# Shaping a minibinder against a 4Fe-4S dicluster protein

The target is a 4Fe-4S dicluster domain-containing protein: MTMQQGFYFDQTVCTRCCTCIVACKDWHDVPAGPASYLRIKTVEKGVYPEVSVHHMFLSCYHCAEPVCVAACPAEAITKRSTDGIVVVDRDACLGKDSCGGACLDLCPYDAPQFGAEPDAKMQKCDFCIDRLEENKNPICVDACPFYALDAGPVEELRTRHGGAREVEGFNPDKVDPSLVVKPRIDTRGLKVQKIVTAPRPTQ

The starting binder has 72 residues: GKDEKIEFILERLRVALKLYLKFKKNKSERLVKRIKKFMKKTMKEFEKYEDEYEPSDEQLEIVRKIREILRQ

In silico complex, binder last:
């Protein structure tokens, strides 16, 4: 029986402090530069004094219908049958200059990342498999000082937290991302004024 | 070599067509738009080498279908 791992994100308590991003880069030894496994997307709505700000946690959501797996010409990206985690075999990865980076181009969340080096190999959130094997949460979950993140089997997250799949700043598309979100509600119907994602995804 | 690079470009077009048809059928308009952008980028790469390579009949049919899609 497959226990699809996923994330919960609480949009009501996230402050965009980026502690999760720093912790993730540190845990995975991601060098300074353009590659980042995590991002925060911010949607600013309204005009002072009637404003609403909505932050969204962006990562790989280990989709049930992963376009990145289908897109890889070297079959370097696979979805694990036991826990649903989508992983890249960096030895099998051809490198961005050789293959054109189809996985990044086709991912609706820009989750695949490439460093600045020539012919960079793809890297992305792997659900901190090394920590999972020790019955630990992903480092981003443990690092969040506002407790905005949780991780585990996605059906258990839905039972524990409830939540929505589509919220301000996020659309699940037909790839079935393994994510549950507690939305920040804009009851006033304010108009979107600005959208910023930090750090910006690699190109 | 160049033949290997062109074969990877053609494989990317084949995969893009497959994904386009899947997500067009299930009305995933955001993904379809993203796939069409990828198709356009990849066709430009293919066209750089087109005179130096003879695609198979199957590959040519894929290229023709993608050109039709991008004209829409």
């Amino acid at each position: 029986m497959t226990m699809q791992q996923g994330f919960y994100f609480d949009q009501t308590v996230c402050t965009r402090c980026c502690t999760c991003i720093v912790a993730c880069k540190d845990w995975h030894d991601v060098p300074a530069g353009p590659a980042s496994y995590l991002r925060i997307k911010t949607v600013e709505k309204g005009v002072y004094p009637e404003v609403s700000v909505h932050h969204m946690f962006l990562s790989c959501y280990h989709c049930a219908e992963p376009v990145c797996v289908a897109a890889c010409p070297a079959e370097a990206i696979t979805k694990r049958s036991t826990d649903g985690i989508v992983v890249v075999d960096r030895d099998a990865c051809l490198g961005k200059d050789s293959c054109g980076g189809a996985c990044l181009d086709l991912c609706p969340y820009d989750a695949p990342q490439f460093g600045a080096e020539p012919d960079a190999k793809m890297q992305k959130c792997d659900f901190c498999i090394d920590r999972l094997e020790e019955n630990k949460n992903p480092i981003c979950v443990d690092a969040c000082p506002f407790y905005a993140l949780d991780a585990g089997p996605v059906e258990e997250l839905r039972t524990r937290h409830g939540g929505a799949r589509e919220v301000e700043g996020f659309n699940p598309d037909k790839v079935d991302p393994s994510l549950v979100v507690k939305p920040r509600i804009d009851t006033r119907g304010l108009k979107v004024q600005k959208i910023v994602t930090a750090p910006r995804p690699t190109q | 070599g160049k033949d290997e690079k062109i074969e990877f470009i053609l494989e990317r077009l084949r995969v893009a067509l497959k994904l386009y048809l899947k997500f067009k059928k299930n009305k995933s308009e955001r993904l379809v738009k993203r796939i069409k952008k990828f198709m356009k980028k990849t066709m430009k790469e293919f066209e750089k080498y087109e005179d130096e390579y003879e695609p198979s009949d199957e590959q040519l049919e894929i290229v023709r279908k993608i050109r039709e899609i991008l004209r829409q």

Two binder helices lie across a site made of target helices, bearing V67, A71, C99, D105 and L106, and loops, bearing E65, P73, E75, P108, D110, D173 and K174. Residues mentioned here belong to the binder if numbered below 65, and otherwise to the target.

None of these binders has been made or assayed, so every structure and outcome is computed. Each candidate is compared with the parent sequence, the best design up to that point.

## Charged contacts and the face of helix 1

Q: Binder K22 and K41 form salt bridges with target E65 and D105, while R34 pairs with D110 and hydrogen-bonds to the nearby backbone. How does K22→R/R34→F/K41→D affect affinity?

A: Predicted affinity decreases, and the parent sequence stays. No reliable bound structure emerges. Removing positive charge opposite aspartates is a plausible cause, but the substitutions cannot be judged separately.

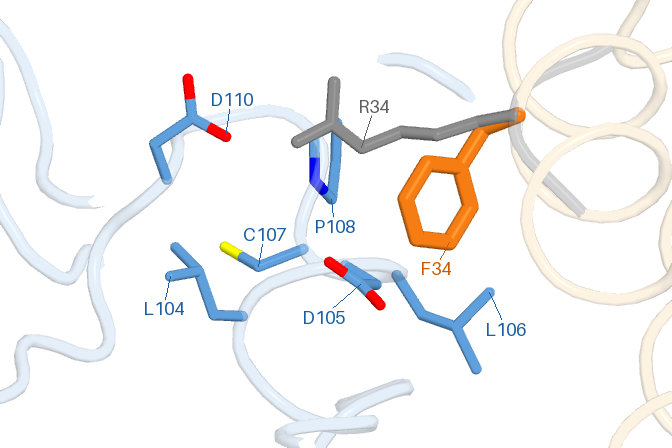
R34→F overlaid on the parent's pose near target D105, P108 and D110, with the old side chain gray, the new one orange and target residues blue. In every panel, a dashed line is a polar contact in that particular model; the text counts only contacts that most of the models share.

Q: V15, on helix 1, rests against target A71. Would V15→K strengthen the binder's grip?

A: Yes, the modelled grip is far stronger, and this becomes the parent sequence. Lysine lies along A71, C72 and P73, hydrogen-bonds to the C72 backbone and pairs with E75. Binder L19 also gains contact with A70 and A71. Length probably helps, letting lysine cover surface and reach polar partners beyond valine's range.

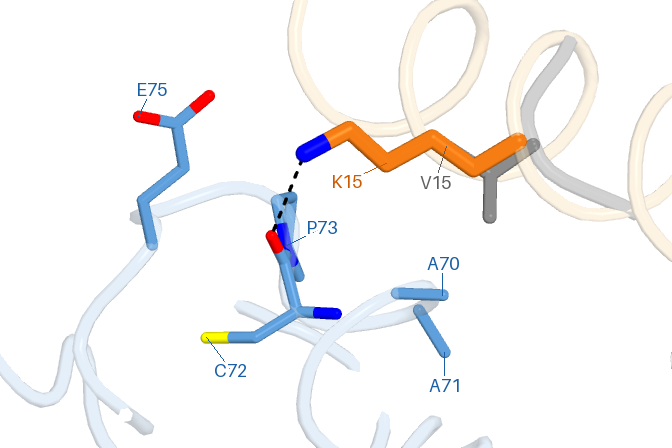
V15→K beside target A71, C72, P73 and E75.

Q: Further along helix 1, F23 sits against target V67 and K174. Is F23→V a gain, a loss or neutral?

A: A large predicted loss, so F23 stays. The model finds no dependable placement for the binder. Valine is presumably too small to span those target residues as the ring does.

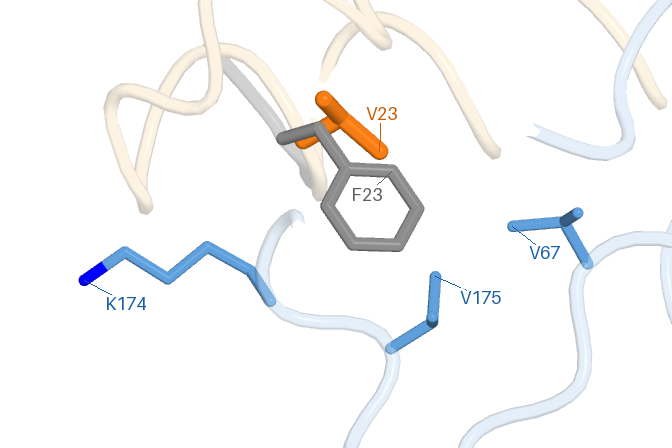
F23→V near target V67, K174 and V175.

Q: E11, on helix 1, touches target P73. What is the expected outcome of E11→F?

A: Probably much diminished binding, and E11 stays. The candidate yields no trustworthy complex to inspect. Aromatic rings often stack well on proline, but this one may be too bulky for the space.

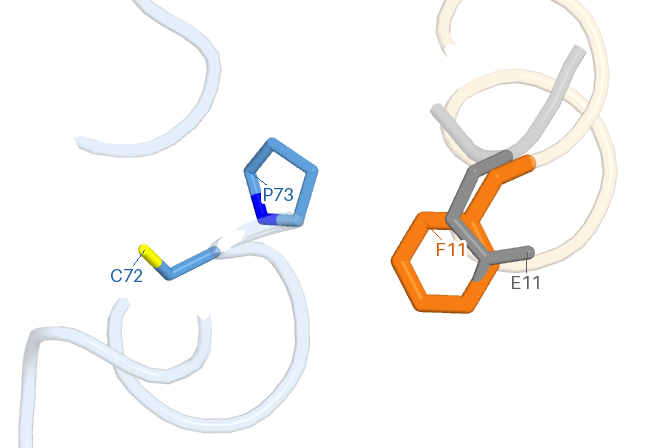
E11→F next to target C72 and P73.

## Helix 2 and the target stretch around D105

Q: R34 now hydrogen-bonds to the backbone of target L104, D105 and C107, lies against L106 through P108, and pairs with D110. What does R34→L do to affinity?

A: Predicted affinity drops sharply, and the substitution is discarded. The binding geometry becomes uncertain. Leucine offers neither charge nor side-chain hydrogen bonds, which this pocket seems to need.

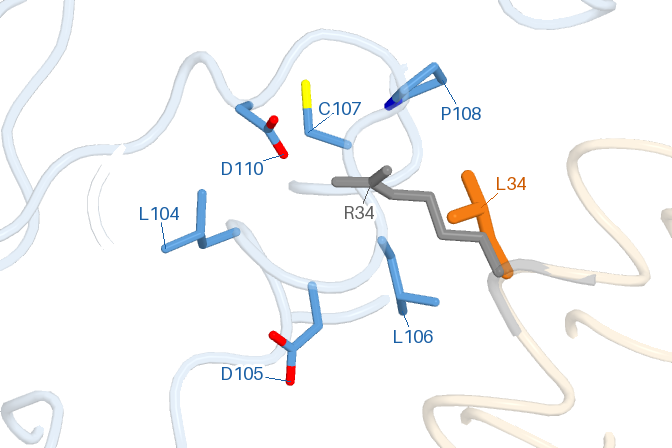
R34→L facing target L104 through P108 and D110.

Q: Against the same backbone and D110, would R34→N tighten the grip?

A: No, the computed grip is far weaker, again without a convincing pose, so R34 stays. Asparagine donates hydrogen bonds but is short and uncharged. Together, the variants suggest that arginine matters for its combination of reach, charge and multiple donors.

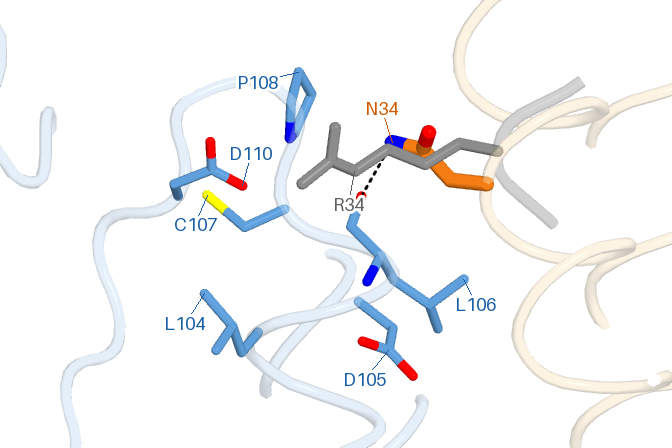
R34→N facing target D105, C107, P108 and D110.

Q: One turn along, F38 lies on target A102, D105 and L106. Should F38→H be labelled gain, loss or neutral?

A: A predicted gain, giving a new parent sequence. Histidine keeps those contacts and adds a hydrogen bond to D105. Binder K41 gains one to the G100 backbone, although R34 loses some packing. A polar ring likely suits a patch where an aspartate adjoins nonpolar side chains.

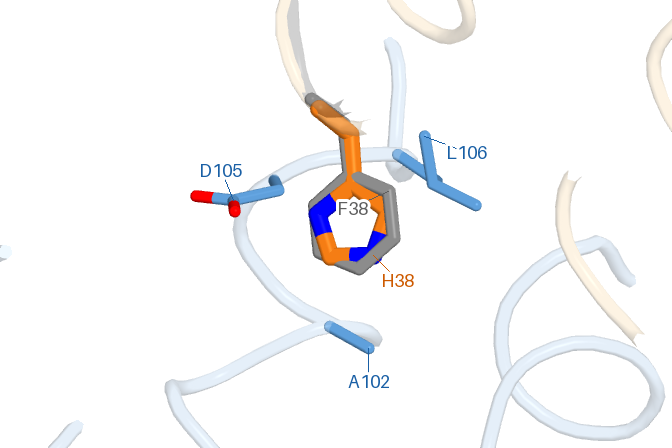
F38→H against target A102, D105 and L106.

## Helix 1 from P73 to K174

Q: E11 still touches target P73. What should we expect from E11→Q?

A: Probably unchanged binding, so the parent sequence stands. Glutamine only grazes P73, and binder K15 loses its links to A71, C72 and E75. Position 11 apparently needs no negative charge, and K15's individual contacts may be less decisive than they look.

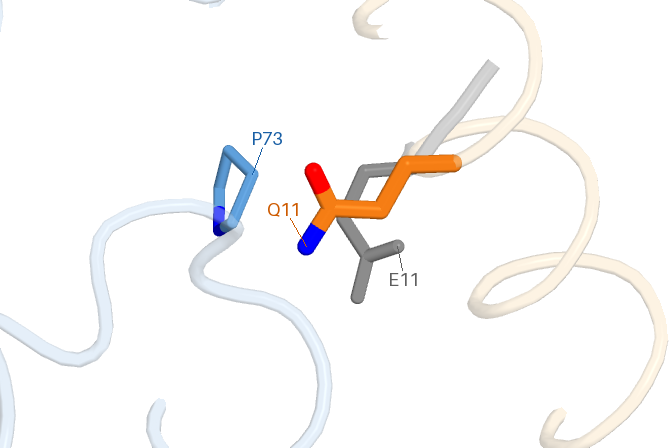
E11→Q beside target P73.

Q: R12 lies against target P73 and C99 and hydrogen-bonds to the C99 backbone. How does affinity respond to R12→M?

A: There is no discernible predicted effect, and R12 remains for now. Methionine keeps the packing without the hydrogen bond, suggesting that a long nonpolar chain is enough here.

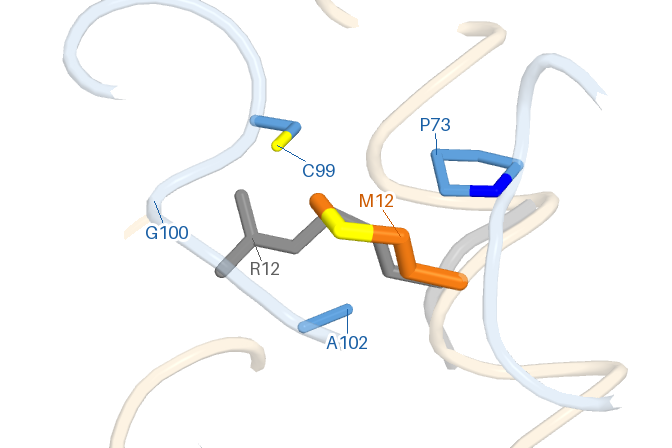
R12→M near target P73 and C99.

Q: F23 spans target V67 and K174. Would F23→K give a firmer hold?

A: No, the modelled hold weakens, and F23 is retained. Lysine pairs with E65 and hydrogen-bonds to the K174 backbone, but gives up the ring's packing, while binder K15 loses contacts. As with valine, the likely shortcoming is the absence of a broad, flat surface.

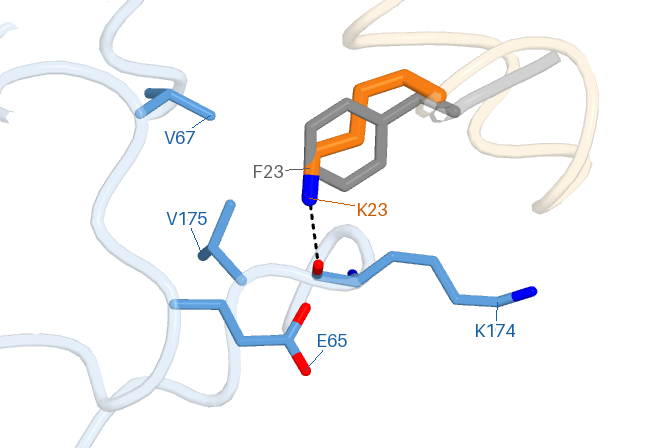
F23→K among target E65, V67 and K174.

## Packing across both helices

Q: E11 touches target P73, N26 meets K174 through packing and a backbone hydrogen bond, and L31 contacts P108, D173 and V175. Is E11→L/N26→L/L31→M a gain, a loss or neutral?

A: Neutral by prediction, so none is carried forward. L11 stays on P73, L26 touches K174 without the hydrogen bond, and M31 contacts V67 and P108. Binder K15 loses its polar links. These positions may be tolerant, or opposing effects may cancel.

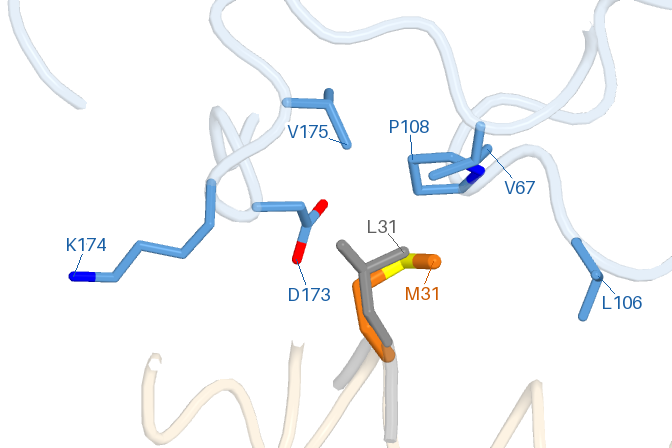
L31→M near target V67, P108, D173 and V175.

Q: L19, on helix 1, covers target A70 and A71. What is the likely outcome of L19→M?

A: Probably diminished binding, so L19 stays. Methionine keeps both contacts and also reaches L106. Binder K15 loses contacts, but it does so in neutral candidates too, leaving the decline largely unexplained.

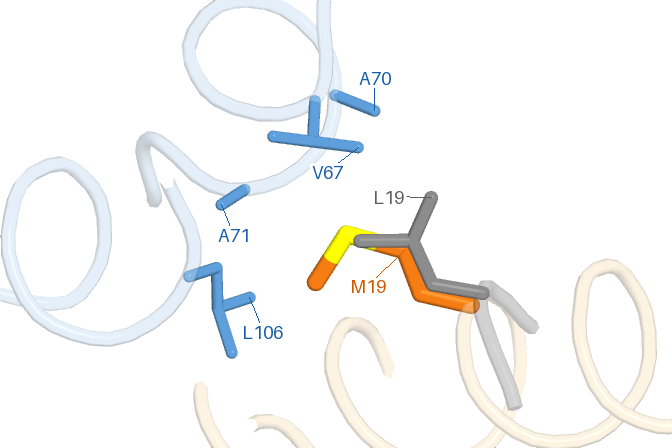
L19→M near target A70, A71 and L106.

Q: F8 contacts target P73 and L94, R12 contacts P73 and C99, and F23 contacts V67 and K174. What effect does F8→I/R12→M/F23→Y have on affinity?

A: Predicted affinity increases, and this candidate becomes the parent sequence. Each position keeps its packing partners, though M12 lacks arginine's hydrogen bond. Binder S28 gains a hydrogen bond to the D173 backbone, and L31 shifts from P108 to V67. The binder may seat better overall, but no substitution can be credited individually, and R12→M alone is neutral.

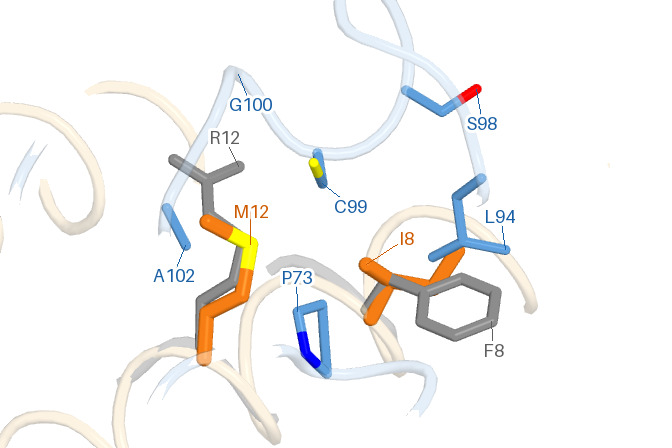
F8→I/R12→M near target P73, L94 and C99.

Q: I8 touches target P73 and L94, K15 lies along A71 through P73 and pairs with E75, and R30 pairs with D173. Would I8→L/K15→N/R30→K strengthen the grip?

A: No, the predicted grip weakens, and the parent sequence is kept. L8 additionally reaches S98 and C99, but N15 makes only a hydrogen bond to the A71 backbone, and K30 scarcely meets D173. Shortening positions 15 and 30 may cost useful packing and salt bridges, though neither is isolated here.

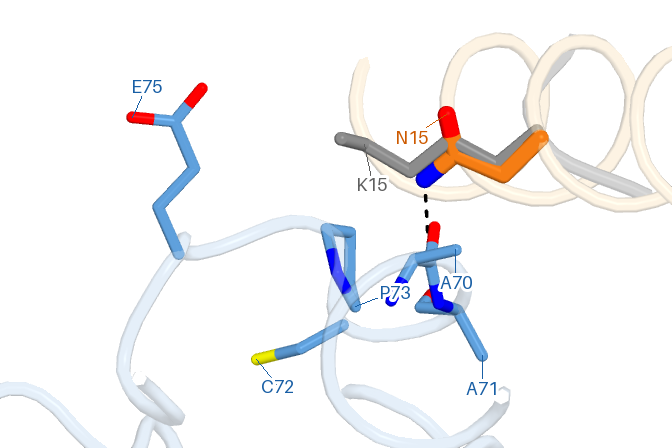
K15→N beside target A71, P73 and E75.

Q: I35, on helix 2, rests on target L106. Is I35→Y a gain, a loss or neutral?

A: A large computed loss, so I35 stays. Tyrosine still touches L106, but binder N26 and S28 lose their backbone hydrogen bonds with K174 and D173. The larger ring may shift the binder away from that loop.

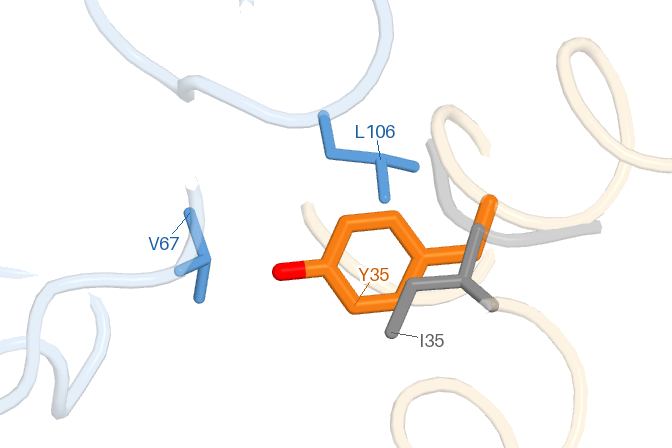
I35→Y near target V67 and L106.

## What the target asks of a binder

The best design carries F8→I/R12→M/V15→K/F23→Y/F38→H and is predicted to bind far better than the start, with a confidently modelled interface: GKDEKIEIILEMLRKALKLYLKYKKNKSERLVKRIKKHMKKTMKEFEKYEDEYEPSDEQLEIVRKIREILRQ

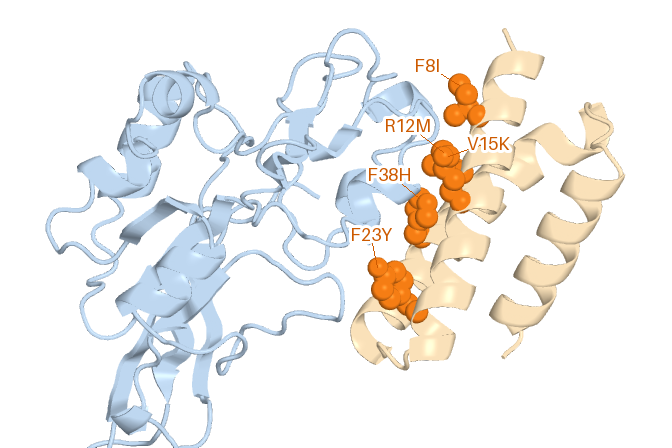
The final complex, with the target pale blue, the binder pale orange and side chains that differ from the start as orange spheres.

On helix 1, the predictions favor lysine at 15 reaching across target P73, leucine at 19 over A70 and A71, and an aromatic ring at 23 between V67 and K174. Isoleucine at 8 and methionine at 12 fit beside P73, though their separate benefit is unproven.

On helix 2, they favor arginine at 34 for the target backbone and D110, compact isoleucine at 35 on L106, and histidine at 38 beside D105. The best design also keeps binder K22, R30 and K41 opposite target E65, D173 and D105.

The predictions argue against replacing R34, losing the ring at 23, using methionine at 19, or placing bulky aromatics at 11 or 35.